Fitting a minibinder to a bacterial deaminase

An arginine, long and positively charged, stands among the largely nonpolar side chains of a beta sheet in bacterial 2-iminobutanoate/2-iminopropanoate deaminase. This enzyme is the target for a 64-residue minibinder. Every structure and outcome here is computed, and none comes from a binding experiment.

Target sequence: MELKELVSEEASPALGPYCHGRKYGNMIITSGQIPLTKDGEYVYEVKAATTLVLNNLLSIVKAGGGCKESVARVDVFINSLDDFAAINEAYAEFFGGHKPARVCVQVEALPSDVPLEASMIAFADD

Starting binder sequence: GKKRIKLEEWVNIKINGKSRLYLIVTVIDYDEDTNTVDKYMTFFYIEDGALKIFFEGSVEIDLS

The two are predicted to dock like this:
Amino acid sequence: MELKELVSEEASPALGPYCHGRKYGNMIITSGQIPLTKDGEYVYEVKAATTLVLNNLLSIVKAGGGCKESVARVDVFINSLDDFAAINEAYAEFFGGHKPARVCVQVEALPSDVPLEASMIAFADD
Amino acid sequence: GKKRIKLEEWVNIKINGKSRLYLIVTVIDYDEDTNTVDKYMTFFYIEDGALKIFFEGSVEIDLS
């Protein structure tokens, strides 16, 4: 079986940032998402921020033809380990019975000092 | 300094309408001095009692 290496530099020139994700064959790769509302407001309350990031990521996955259960991996970068328990609680509530592979790393800085940034790898489920 | 995290996780993933068990190996190298991440990933599936690579790749992320 041949595994195809997929490269896409095409990004949406839409009103906001570039395309929030790319699709390579059946694979959906999101860019990093921070807790920014559609109105351009940052959310700093940790559980709400986590839920917002995960919802933003899932909307990108769904646009690529995936679903929550097709999410294979979630990478989470956090501002402070003091937030870890709250992030985990919101994360577990979001995914319910589905358990993607996950890594969570505390980093030195995130844009606008947001509590987290995350990305997903998922697949089209049809 | 530098920090490495390695995880090996079994995940049920729905692909093309079919849910299958995959092994996902993740390596994160975080460089505190540059606030950058190198992440490596390998996705395996099981075929005839053996692990086969479904996907592998890497990416560098600047978090600043």

Each step makes one substitution in the working design, the best binder so far. At the outset, the binder cannot be placed reliably on the target.

What does Tyr30Phe do in the binder's second strand?

Prediction: It is expected to weaken binding. The ring loses its hydroxyl group, but neither version has a dependable position on the target, so contacts cannot explain the difference. Tyr30 stays.

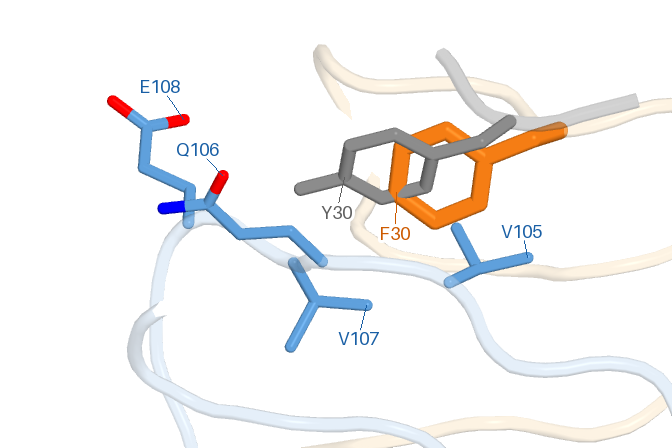
Tyr30Phe near target Val105, Val107 and Glu108, with the old side chain gray, the new one orange and target residues blue. Dashes in these pictures mark polar contacts in a single prediction; the description keeps to bonds found in a majority of the models.

How does Val37Trp fare in the third strand?

Prediction: Computed affinity is lower. A small branched side chain becomes a bulky double ring, and the binder's placement remains too uncertain to suggest a cause. Val37 is kept.

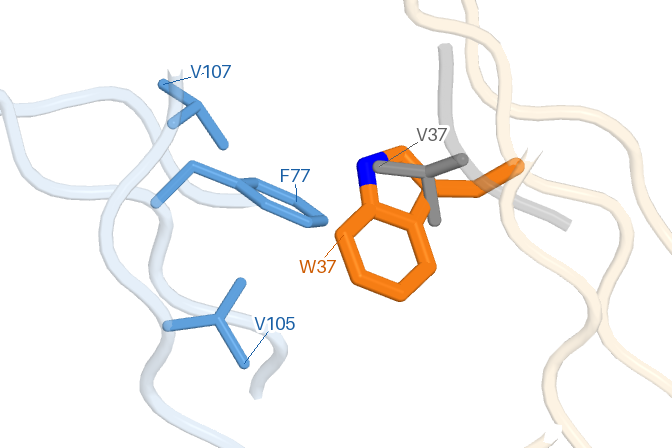
Val37Trp beside target Phe77, Val105 and Val107.

Does Leu7Ile, in the first strand, make a difference?

Prediction: Expected affinity is about the same. The isomer is modelled against target Val103, but that contact brings no clear advantage, and the working design retains Leu7.

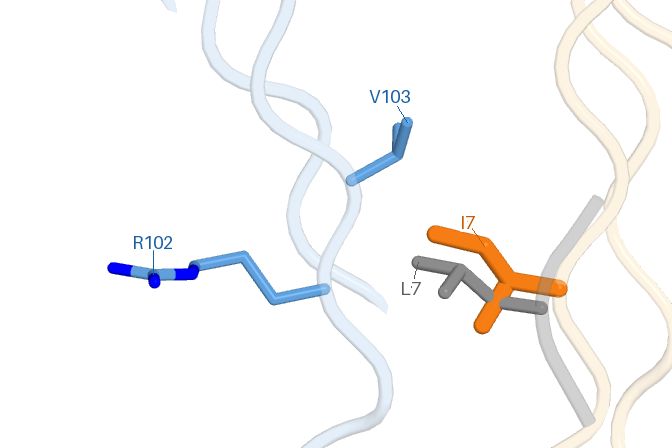
Leu7Ile with target Arg102 and Val103.

What about the reverse exchange, Ile28Leu, in the second strand?

Prediction: This is a predicted gain. The binder now takes a defined position, with Leu28 resting on target Phe77, Val103 and Val105. Leucine branches farther from the backbone than isoleucine, which may fit this hydrophobic patch better. Leu28 joins the working design.

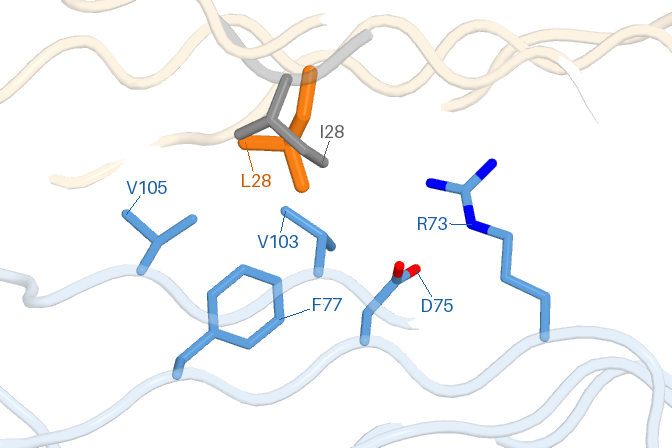
Ile28Leu among target Phe77, Val103 and Val105.

What follows from Leu63Gly, in the loop at the binder's tail?

Prediction: Modelled affinity is much lower. Leu63 covers target Phe77 and Val107, and with glycine the complex becomes uncertain. Removing the side chain probably costs that packing and loosens the tail as well.

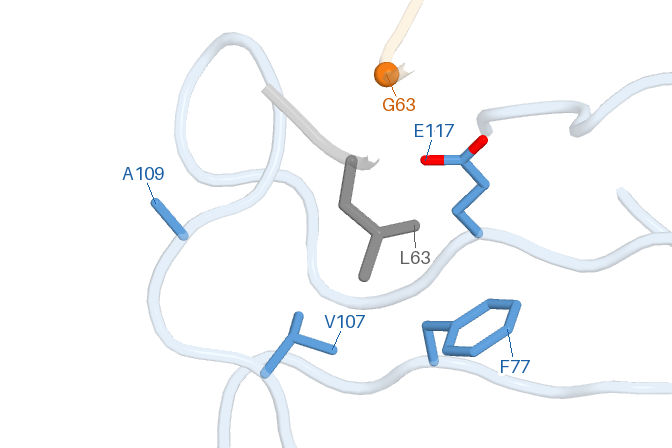
Leu63Gly near target Phe77, Val107 and Ala109.

And Leu63Tyr, at the same position?

Prediction: It is predicted to weaken binding. The leucine contacts with target Phe77 and Val107 again give way to an unreliable placement. Together, the two variants suggest that this spot suits a medium-sized aliphatic group, and Leu63 remains.

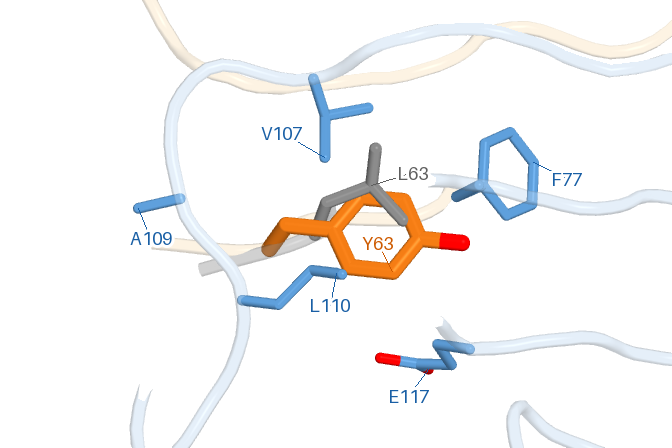
Leu63Tyr with target Phe77, Val107 and Leu110.

How does the third strand respond to Phe43Ile?

Prediction: The result is a predicted loss. Binder Phe43 lies against target Ala72 and Phe123, whereas the variant has no settled position. Isoleucine may lack the reach and flat face needed to meet the target's ring. Phe43 stays.

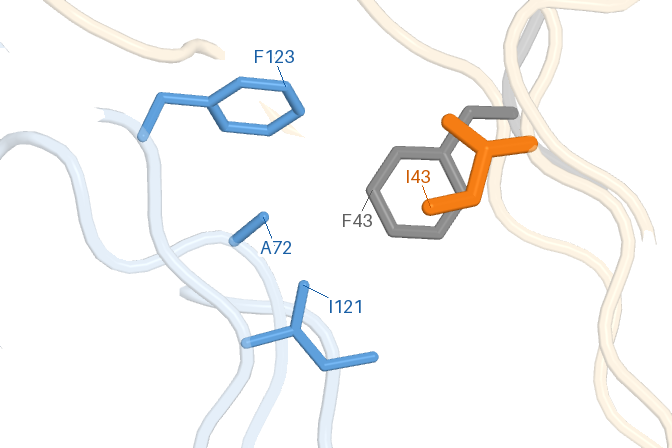
Phe43Ile beside target Ala72, Ile121 and Phe123.

What happens with Ile13Leu in the first strand?

Prediction: Computed affinity is lower. Binder Ile13 nestles against target Ser70 and Ala72, and leucine leaves the docking in doubt. Isoleucine's shape or its preference for strands may matter here, so the exchange that helps at position 28 is no general rule. Ile13 is retained.

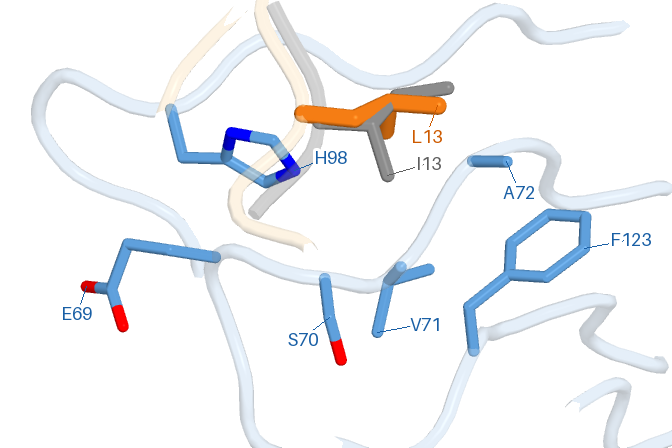
Ile13Leu near target Ser70, Ala72 and Phe123.

Where does Phe55Val, in the fourth strand, lead?

Prediction: Binding is expected to weaken. Binder Phe55 touches target Met27, whose sulfur-containing side chain is a good partner for aromatic rings. Valine is plausibly too short to do the same, and no trustworthy complex emerges. Phe55 stays.

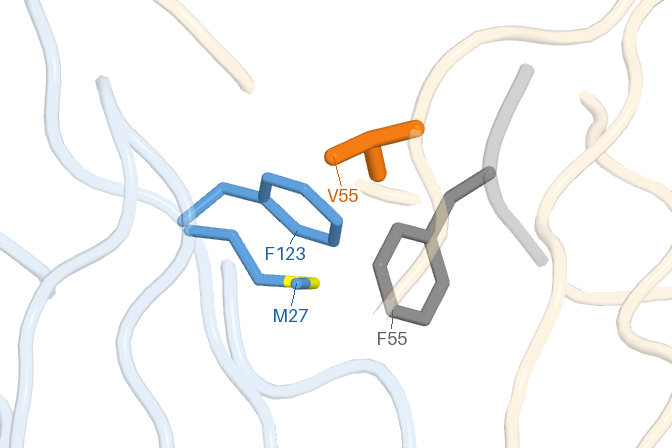
Phe55Val with target Met27 and Phe123.

What is the effect of Asn35His in the third strand?

Prediction: It brings a predicted loss. Binder Asn35 forms a hydrogen bond to the backbone of target Ala109. Histidine can also form hydrogen bonds, but perhaps not with this geometry, and its variant cannot be placed securely. It is set aside.

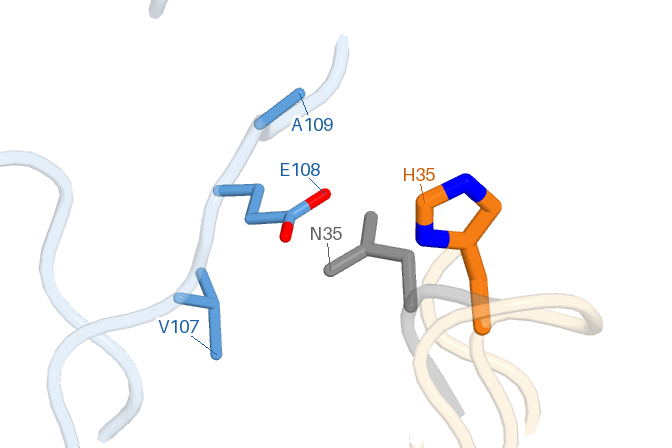
Asn35His beside target Val107, Glu108 and Ala109.

How does Ile5Leu play out in the first strand?

Prediction: Modelled affinity is lower. Binder Ile5 sits on target Val103 and Val105, while the leucine version has no clear binding arrangement. As at position 13, branching close to the backbone may suit this strand. Ile5 remains.

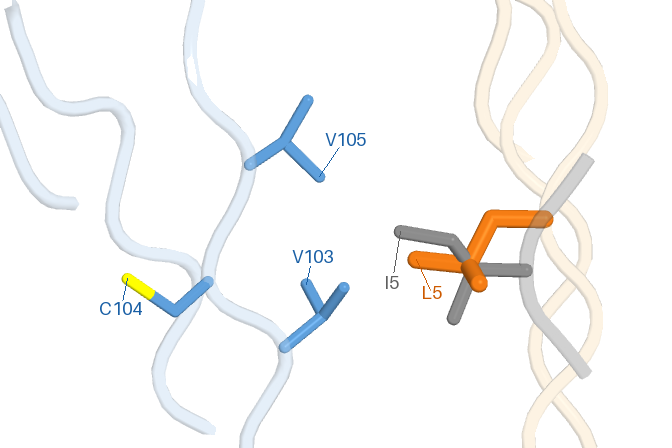
Ile5Leu near target Val103, Cys104 and Val105.

Back at position 35, what does Asn35Tyr do?

Prediction: The predicted loss is large. The arrangement that includes the hydrogen bond to target Ala109 is no longer reliably found. Both rings tried here fare poorly, suggesting that a compact amide fits better beside the target's loop. Asn35 is kept.

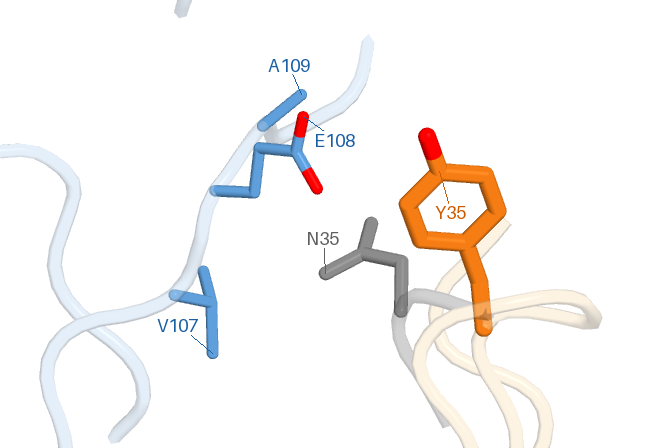
Asn35Tyr with target Val107, Glu108 and Ala109.

What comes of Ile24Asp in the second strand?

Prediction: Computed affinity is much higher. Binder Ile24 makes nonpolar contact with target Ala72 and Ala101, whereas aspartate forms a salt bridge with Arg73, the arginine on the target's sheet. Giving that charge a partner probably outweighs the packing surrendered.

The interface also shifts elsewhere, which may contribute. Binder Asn16 gains packing against target Asp125 and hydrogen bonds with Asp125 and Asp126. Meanwhile, binder Ile5 and Lys14 lose their packing on target Val103 and Asp125, respectively, and binder Glu9 loses its hydrogen bond to the backbone of target Arg102. Asp24 is carried forward.

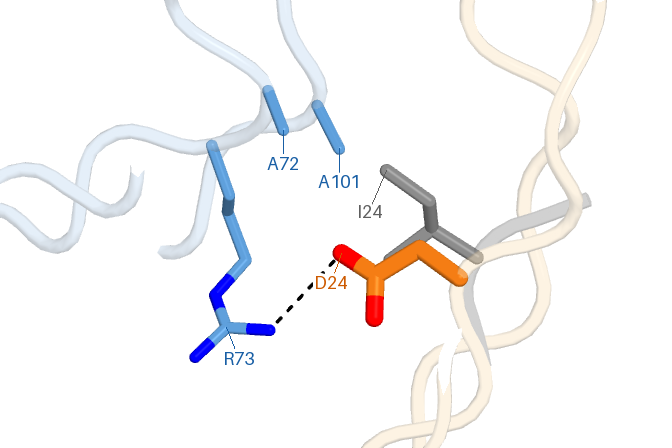
Ile24Asp among target Ala72, Arg73 and Ala101.

What does Lys39Ser change in the third strand?

Prediction: It is expected to weaken binding sharply. Binder Lys39 lies along target Asp75, forms a salt bridge with it and hydrogen bonds to target Ser119. Serine has neither the charge nor the length, a likely reason the binder's position becomes uncertain. Lys39 stays.

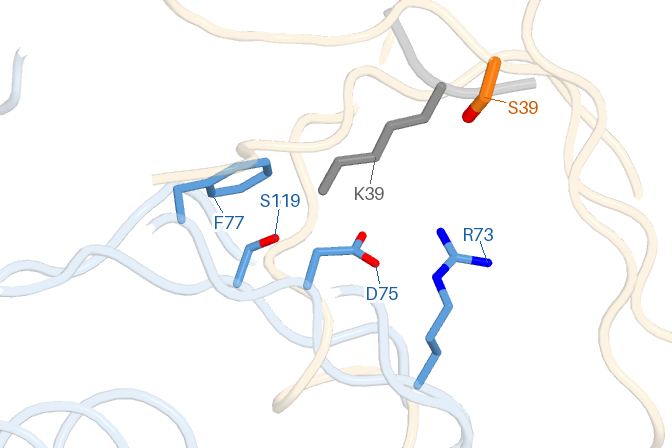
Lys39Ser, overlaid on the earlier design's pose, with target Arg73, Asp75 and Ser119.

How does Ile61Met fare in the fourth strand?

Prediction: Modelled affinity is higher. Binder Ile61 only grazes target Ser119, while the longer, more flexible methionine reaches target Phe77 and plausibly buries more of its ring. Elsewhere, binder Lys3 gains a hydrogen bond to the backbone of target Gln106, and binder Lys39 loses its packing on target Asp75 but keeps the salt bridge. Met61 enters the working design.

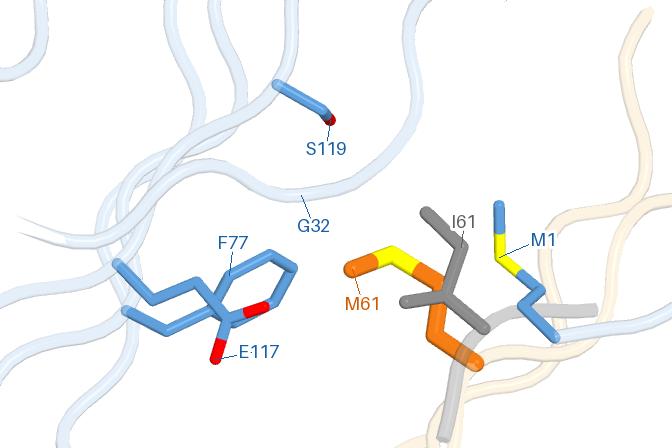
Ile61Met near target Phe77, Glu117 and Ser119.

Does Ile15Val, in the first strand, alter anything?

Prediction: Expected affinity is essentially unchanged. Valine keeps the contacts with target Ala124 and Asp125 but gives up those with Gly66, Cys67 and Ser70, and binder Leu7 parts from target Ala101. These contacts apparently add little. With no clear gain, Ile15 stays.

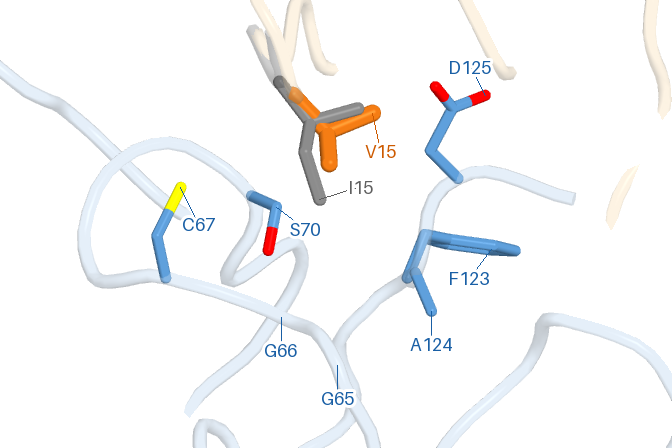
Ile15Val beside target Gly66, Cys67, Ser70, Ala124 and Asp125.

The best design overall combines Ile24Asp, Ile28Leu and Ile61Met. Its predicted affinity is far higher than that of the starting binder, and its interface is modelled with confidence.

Final binder sequence: GKKRIKLEEWVNIKINGKSRLYLDVTVLDYDEDTNTVDKYMTFFYIEDGALKIFFEGSVEMDLS

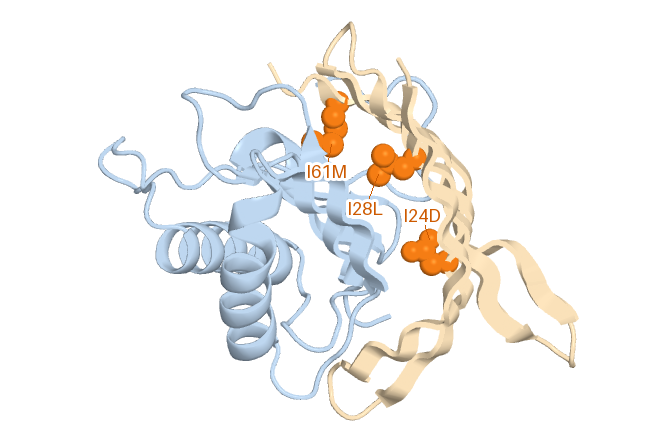
The final complex, with the target pale blue, the binder pale orange and the side chains changed from the start as orange spheres.

So what does this target want? The predictions favor complementary charges flanked by hydrophobic packing. Binder Asp24 pairs with target Arg73, and binder Lys39 with target Asp75. On one side, binder Leu28, Met61 and Leu63 gather nonpolar side chains around target Phe77, with binder Ile5 on target Val105. On the other, binder Ile13 and the rings of Phe43 and Phe55 cover the surface around target Ala72, Phe123 and Met27. Binder Tyr30 and Asn35 add hydrogen bonds to the target backbone at Glu108 and Ala109.

The predictions argue against shortening binder residues 39, 43, 55 or 63, introducing rings at 35, 37 or 63, and removing the hydroxyl at 30. Even isomers need choosing by position, with leucine favored at 28 and isoleucine at 5 and 13.